Designing a minibinder for a charged face of a bacterial DUF5615 protein

How does a small protein hold on to a surface crowded with charge? Our target is a bacterial DUF5615 domain-containing protein, and the site mixes arginines and acidic side chains with a little exposed leucine and isoleucine. Water already serves those charged groups well, so a binder that covers them has to offer something in return.

Here is the target, which may be one domain of the full protein: MRIKLDENLPAQLRSLFTESGHDAETVVDEGLGGASDVEVAAVCIGEERVLVTQDLDFSDIRTYPPAEHFGIVVFRLSTGARDAVLEVASILMERLDEASPRGQLWIVEGSRIRIRE

And here is the starting minibinder, 76 residues long: QNRRTMTAEQIEEARPRFREAARRRGSSPESMDRIIDLMKELAAAGVKVEVDFSDPGDLFYNVWDAVFDAEEEAAQ

Co-folded model of the target and the binder:
Amino acid sequence: MRIKLDENLPAQLRSLFTESGHDAETVVDEGLGGASDVEVAAVCIGEERVLVTQDLDFSDIRTYPPAEHFGIVVFRLSTGARDAVLEVASILMERLDEASPRGQLWIVEGSRIRIRE
Amino acid sequence: QNRRTMTAEQIEEARPRFREAARRRGSSPESMDRIIDLMKELAAAGVKVEVDFSDPGDLFYNVWDAVFDAEEEAAQ
């Protein structure tokens, strides 16, 4: 799956996605560090990539309508600890093997995923 | 303990607290203003909007819980 990782995610997450066979890039690798949320979302749409982020502002389906993008996945964690992110990332990998987030917002909350269309 | 089912008026009265909670978590007040307006629309339409005020440090996340729960209820 083609994935764009927001700059606020642990570096090990990119490796986890690429080791699982996904085409993962970060916004920093493309020179988009410091870009606005709207700019990042627009780039993901233009590149046909799933956006993966910890920024809950992307959960606003009125600003980022699910029908207009290829998927937005938001990690919602009570702590940003690396171990917590890596644990929920493995759950995400299992769900991505089963379904595409295209046209959907996924909120990853520990062991479960909330889905909005 | 400090969970409140809120009316549109009560949501508006809490706007400064919600904006401050968003600012403390690095979210913009403008983004939070859009979410506050959505909560008011849902409450005015009769959807339960319940916010947990127990811990000010968690308020930003609890506002999002209220939004997600209200949207889920409205979709049923």

The structures and effects we will follow are plausible predictions from a structural model, and none has been measured.

At the start, the binder's third helix supplies most of the interface. Its Phe60, Tyr61 and Trp64 gather around target Leu56, and its Phe68 lies against target Ser59, Ile107 and Arg114. Along the same helix, Asp65 pairs with target Arg76, Asp69 and Glu72 with Arg114, and Glu71 with Arg116. The second helix meets target Asp60, Arg62 and Thr63, while Ser27, in a binder loop, hydrogen-bonds to target Asp57. Each variant is made from the best design so far, which we call the parent sequence, and is compared with it.

We begin with F60Y on the binder, and predicted affinity increases relative to the parent sequence. Phenylalanine at this third-helix position rests against target Leu56. Tyrosine keeps that contact and adds a hydrogen bond to target Asp57. The likely benefit is that one side chain now serves both a greasy residue and its charged neighbour. We carry Tyr60 forward.

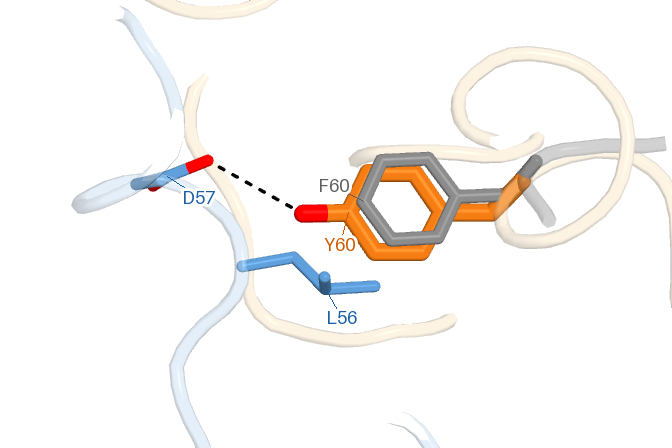
The F60Y change beside target Leu56 and Asp57, with the old side chain in gray, the new one in orange and the target residues in blue. Each close-up shows one of several predicted models, with close polar atoms joined by dashes; the description keeps to bonds found in a majority of the models.

Relative to the parent sequence, I35Y with E71P greatly weakens the predicted association. Binder Ile35, in the second helix, normally leans on target Asp60, and binder Glu71 pairs with target Arg116. The variant cannot be placed reliably on the target, so we have no new contacts to read. Proline may disrupt the third helix, or tyrosine may crowd the interface. Neither change is kept.

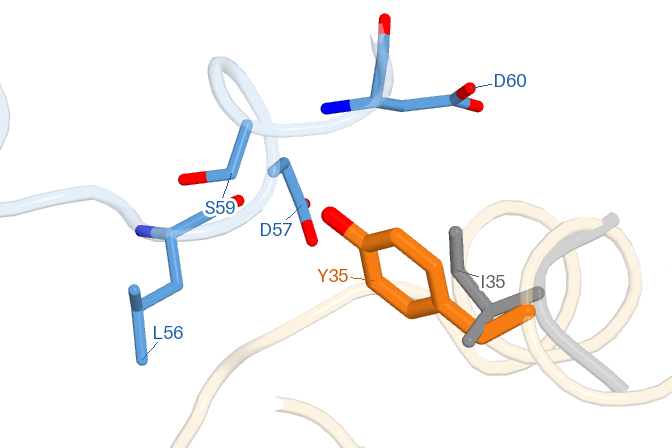
The I35Y change, with the variant laid onto the earlier design's pose, near target Leu56, Asp57, Ser59 and Asp60.

Swapped into the parent sequence, L38G and E71D boost predicted binding. Glycine at binder position 38 gives up most of leucine's contact with target Arg62, and binder Glu41 loses its salt bridge to that arginine. Binder Asp71 now pairs with Arg62 instead of Arg116, touches target Ile61 and makes a backbone hydrogen bond with Arg116. Binder Trp64 also reaches target Asp57. Perhaps removing the leucine frees Arg62 to meet the shorter acid, though this variant cannot separate the changes. Both go forward.

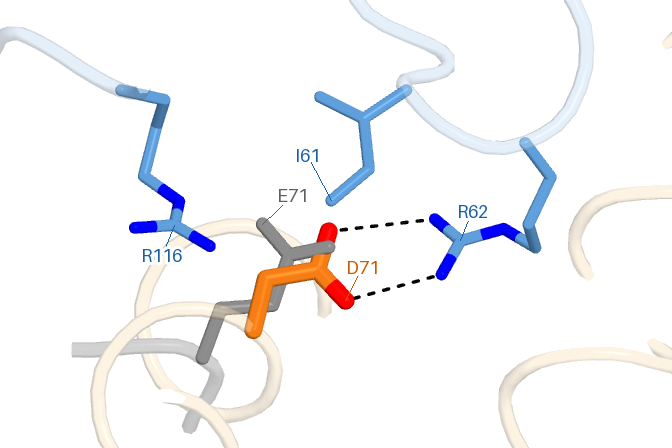
The E71D change with target Ile61, Arg62 and Arg116.

For the variant with R34N and Y61L, the computed strength of binding grows. Binder Arg34 had a salt bridge to target Asp60 and a hydrogen bond to Thr63, and asparagine only grazes them. At binder position 61, tyrosine touched target Leu56 and hydrogen-bonded to Arg82, whereas leucine settles against Arg76 and Ser78. Binder Phe68 gains contact with Leu56, so improved packing may outweigh the lost polar bonds. We keep both changes.

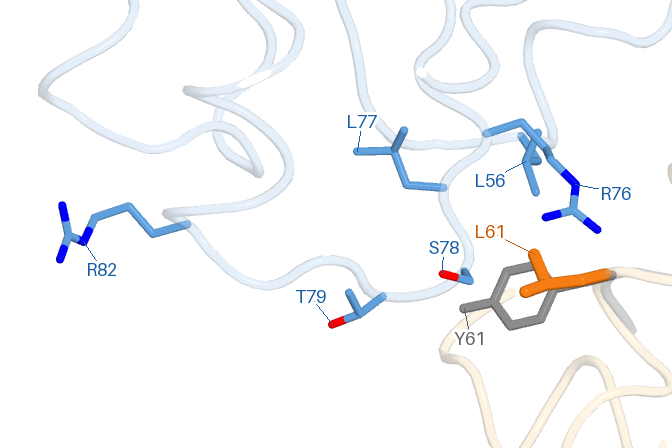
The Y61L change among target residues including Leu56, Arg76, Ser78 and Arg82.

With R17L, S31A and L42Y on the binder, predicted affinity rises above that of the parent sequence. Position 17, in the first helix, has no lasting contact with the target before or after. In the second helix, Ala31 gives up serine's hydrogen bond to target Asp57 but stays against it, and Tyr42 hydrogen-bonds to target Arg62, which leucine hardly reached. That new bond is a tempting explanation, although any of the changes could contribute. All three join the parent sequence.

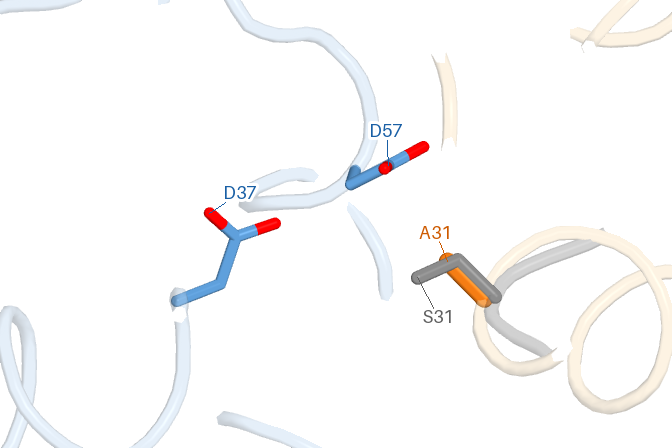
The S31A change with target Asp37 and Asp57.

Compared with this parent sequence, D65A with D71H sharply weakens the modelled association. Each removes an acid from the binder's third helix. Ala65 cannot keep the salt bridge to target Arg76, and His71 touches target Ile61 and Arg116 without pairing with Arg62. Binder Asp65 did sit near the like charge of target Glu109, but any relief from that repulsion seems too small to repay the losses. The parent sequence stands.

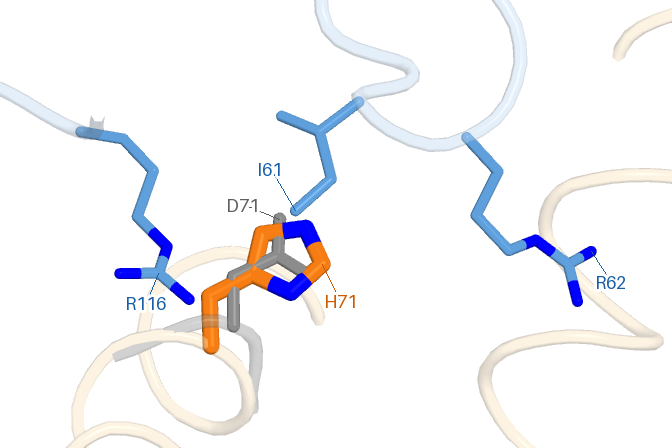
The D71H change with target Ile61, Arg62 and Arg116.

Introduced together, S28P, I35M and L61H severely impair predicted binding. Binder loop position 28 only brushes target Asp57 either way, and binder His61 lies against target Arg76 as leucine did. The visible loss is at binder position 35, where methionine makes much less contact with target Asp60. The contacts do not readily explain so large a drop, and we keep none of these changes.

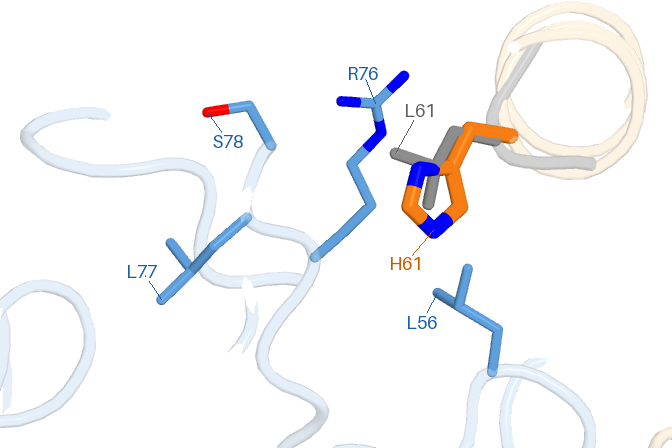
The L61H change with target Leu56, Arg76, Leu77 and Ser78.

For the variant with S27G, G38A and L61Y, the expected strength of binding shrinks. Binder Gly27 loses the hydrogen bond to target Asp57, as does Tyr60, although Ser28 picks up a backbone bond there. Binder Ala38 gains contact with target Arg62. Binder Tyr61 makes a backbone hydrogen bond with target Arg76 and returns to Leu56, which binder Phe68 leaves. With so many exchanges, we cannot single out a cause, and the parent sequence stays.

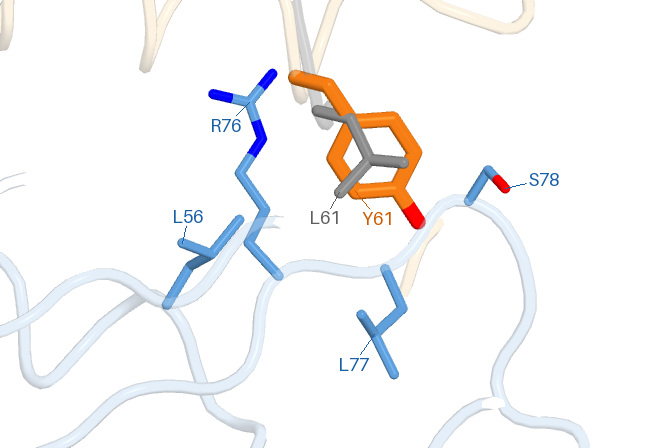
The L61Y change with target Leu56, Arg76, Leu77 and Ser78.

Put Y42F and A75I on the binder, and predicted affinity falls far below that of the parent sequence. Without the hydroxyl, binder Phe42 cannot hydrogen-bond to target Arg62 and has no lasting target contact. Nor has Ile75 in the third helix, where alanine grazed target Arg116. Binder Asp71 also leaves target Ile61 and Arg62 for Arg116. This suggests that Tyr42 helps organize the region around Arg62, though A75I may share the blame. Both changes are dropped.

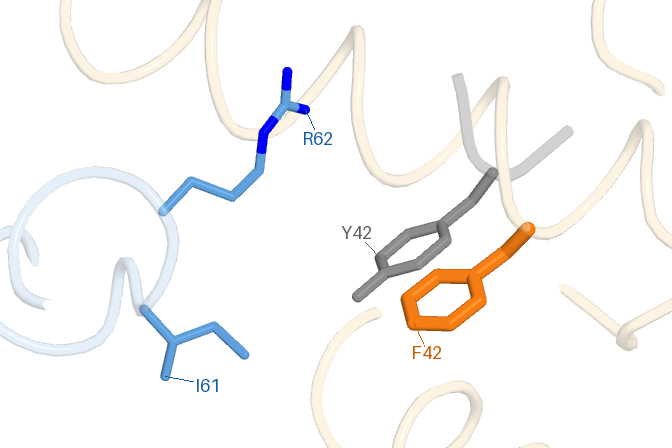
The Y42F change with target Ile61 and Arg62.

Relative to the parent sequence, A31E with W64F greatly weakens the computed association. Binder Glu31 still touches target Asp57, but brings negative charge close to it and to target Asp37 and Asp55. Binder Trp64 spanned target Leu56, Asp57, Ser59 and Asp60, and the smaller phenylalanine lets go of Ser59 and Asp60. Repulsion and lost coverage are both plausible costs, and neither change is retained.

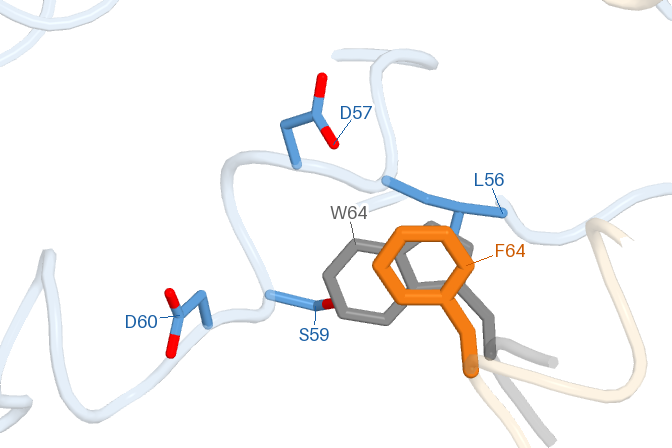
The W64F change with target Leu56, Asp57, Ser59 and Asp60.

Swapped into the parent sequence alone, D71E impairs predicted binding. The charge is the same, and the side chain is just one methylene longer. Yet binder Glu71 turns to target Arg116, leaving Ile61 and Arg62. Binder Tyr42 loses its bond to Arg62, which pairs with binder Glu41 again. We can infer that the shorter acid better suits the arrangement around Arg62, and Asp71 stays.

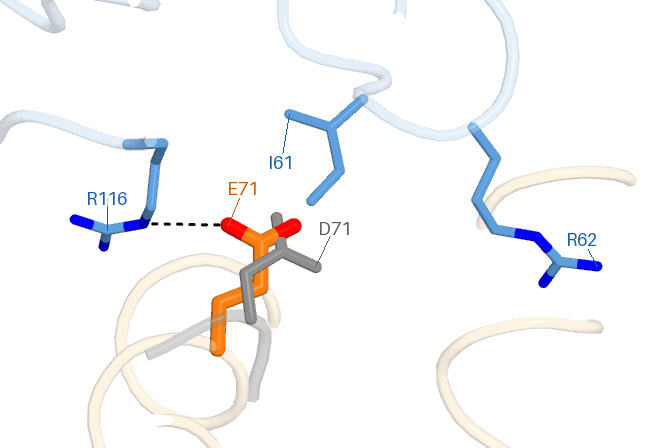
The D71E change with target Ile61, Arg62 and Arg116.

For the variant with A31Y, W64F and E72Q, the predicted strength of binding shrinks drastically. These changes put a bulky ring where binder Ala31 meets target Asp57, reduce the broad ring of binder Trp64, and neutralize binder Glu72, a partner of target Arg114. Any could hurt, but no dependable bound structure emerges to tell us which. We stay with the parent sequence.

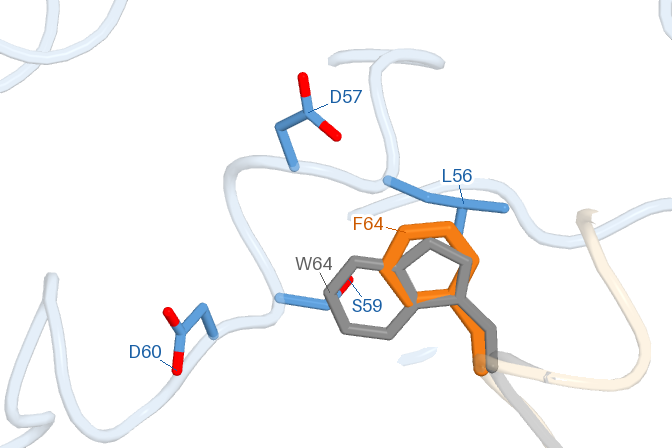
The W64F change, with the variant laid onto the earlier design's pose, near target Leu56, Asp57, Ser59 and Asp60.

With L61W on the binder, modelled affinity decreases steeply relative to the parent sequence. Leucine rested on target Arg76, and tryptophan reaches Leu56, Val74 and Ile107 as well. But the whole binder shifts. Despite new contacts from its Arg25 and Ser28, its Ile35 leaves target Asp60, and its Tyr42 and Tyr60 lose their hydrogen bonds. The large ring apparently gains local contact at the expense of the wider fit, and it is not kept.

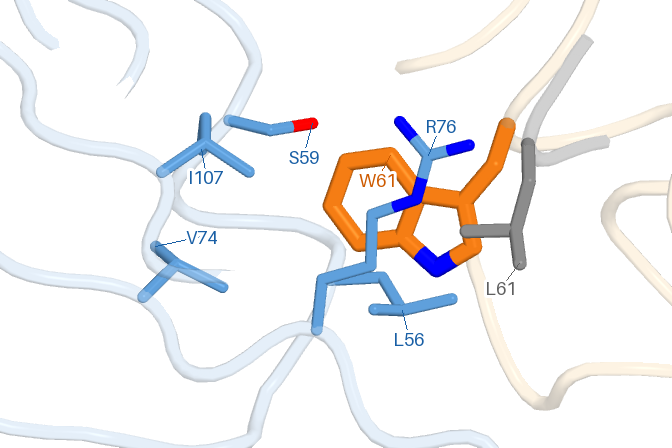
The L61W change, with the old binder laid onto the new pose, near target Leu56, Ser59, Val74, Arg76 and Ile107.

Against the parent sequence, S27G, N34R and L61Y together weaken the predicted association. The binder loop again trades Ser27's hydrogen bond to target Asp57 for a backbone bond through Ser28. Binder Arg34 recovers its bond to target Thr63, but not its old salt bridge to Asp60. Binder Tyr61 again takes up target Leu56 as Phe68 loses it, a possible cost shared with the earlier L61Y combination. Nothing carries forward.

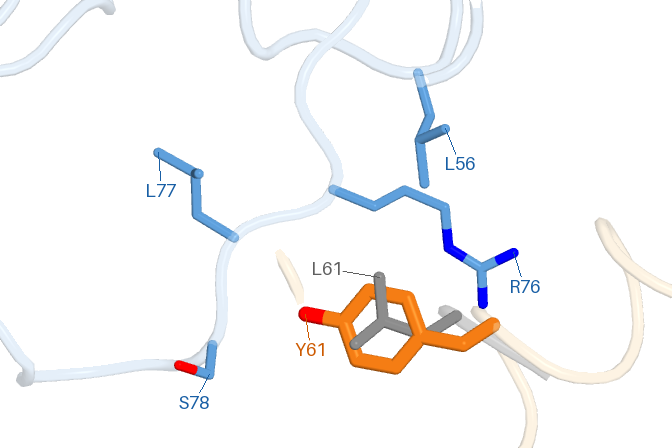
The L61Y change beside target Leu56, Arg76, Leu77 and Ser78.

Swapped in by itself, L61Y impairs predicted binding. Tyrosine trades leucine's packing against target Arg76 for a backbone hydrogen bond and contact with Leu56. Binder Phe68 comes off Leu56, and binder Tyr42 and Asp71 lose their bonds to target Arg62. This change could therefore account for the decline in both combinations containing it. Taken with the histidine and tryptophan variants, it suggests that an aliphatic side chain fits here better than a ring. Leu61 remains.

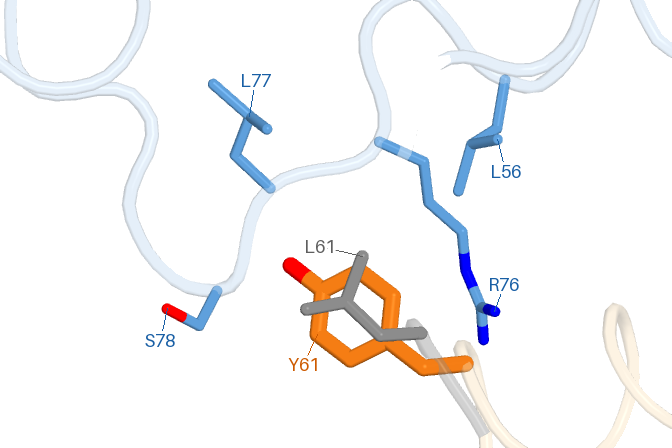
The L61Y change near target Leu56, Arg76, Leu77 and Ser78.

For the variant with S27A and D71E, the computed strength of binding shrinks sharply. Binder Ala27 loses the hydrogen bond to target Asp57. Binder Glu71 still touches target Ile61 but switches from Arg62 to Arg116, and binder Tyr42 releases Arg62 too. The drop exceeds that for D71E alone, pointing to an added cost from alanine. The missing bond may not be the whole reason, since glycine at position 27 brought no obvious extra penalty in the L61Y combinations. We keep the parent sequence.

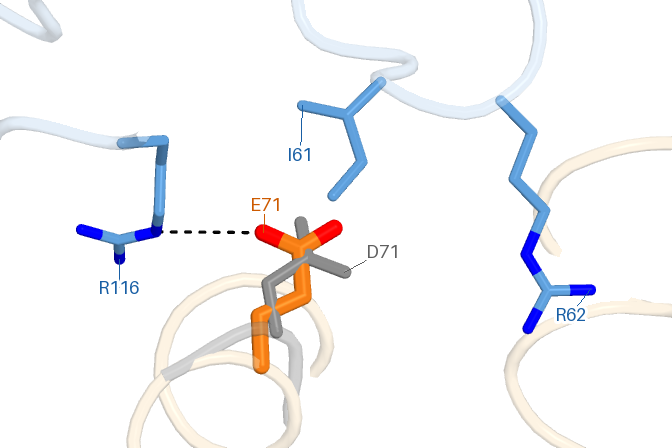
The D71E change beside target Ile61, Arg62 and Arg116.

With Y42D and F68Y on the binder, predicted affinity drops far below that of the parent sequence. Binder Asp42 replaces tyrosine's hydrogen bond with a salt bridge to target Arg62, and binder Glu41 joins it, but Asp71 loses its own. Binder Tyr68 gains a hydrogen bond to target Ser59 and contact with Arg76 while leaving Leu56. Binder Tyr60 also comes off Leu56, and Leu61 off Arg76. The new polar bonds seem not to repay the disturbed packing, though we cannot apportion the loss. Neither change is kept.

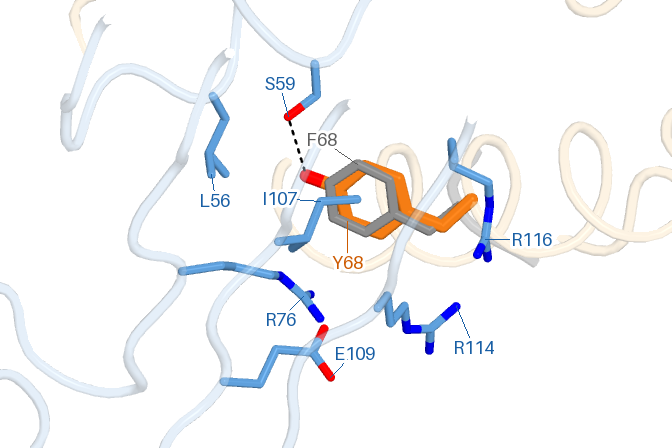
The F68Y change among target residues including Leu56, Ser59, Arg76, Ile107 and Arg114.

The best design overall thus carries R17L, S31A, R34N, L38G, L42Y, F60Y, Y61L and E71D, and it is predicted to bind far better than the start, with a confidently modelled interface.

Here is its sequence: QNRRTMTAEQIEEARPLFREAARRRGSSPEAMDNIIDGMKEYAAAGVKVEVDFSDPGDLYLNVWDAVFDADEEAAQ

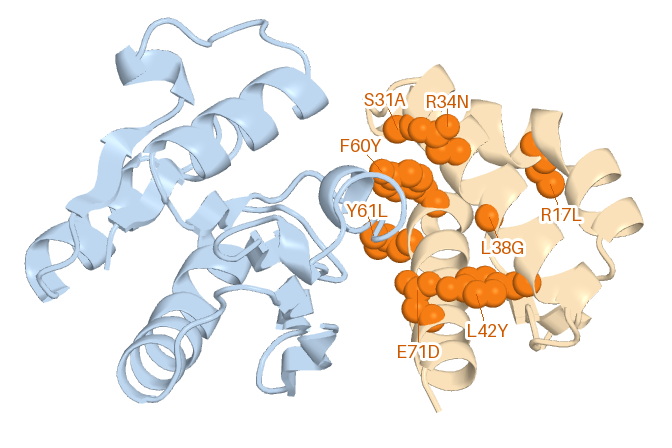
The whole final complex, with the target in pale blue, the binder in pale orange and the side chains that differ from the start as orange spheres.

So what does this target want from a binder? The predictions favor an aromatic core on the third helix, gathered around target Leu56. Tyrosine at binder position 60 adds a hydrogen bond to target Asp57, tryptophan at 64 extends across to Ser59 and Asp60, and phenylalanine at 68 reaches Ile107 and Arg114. Beside them, leucine at 61 lies against target Arg76.

Around that core, the predictions favor acids facing the target's arginines: binder Asp65 for Arg76, Asp69 and Glu72 for Arg114, and the short Asp71 for Arg62, supported by a hydrogen bond from Tyr42. Facing the target's acids, they favor binder Ser27 and a small, neutral Ala31 at Asp57, and Ile35 at Asp60. The evidence is cleanest for Tyr60, Leu61 and Asp71, where single changes make the comparison. The other preferences rest on combined changes or on contacts alone.

The predictions argue against rings at binder position 61 and a longer acid at 71. More tentatively, they disfavor bulk or negative charge at 31, a smaller ring at 64, losing the tyrosine at 42, and proline or fewer acids in the third helix. They also caution against adding a contact when it costs the packing around target Leu56 or the bonds to target Arg62.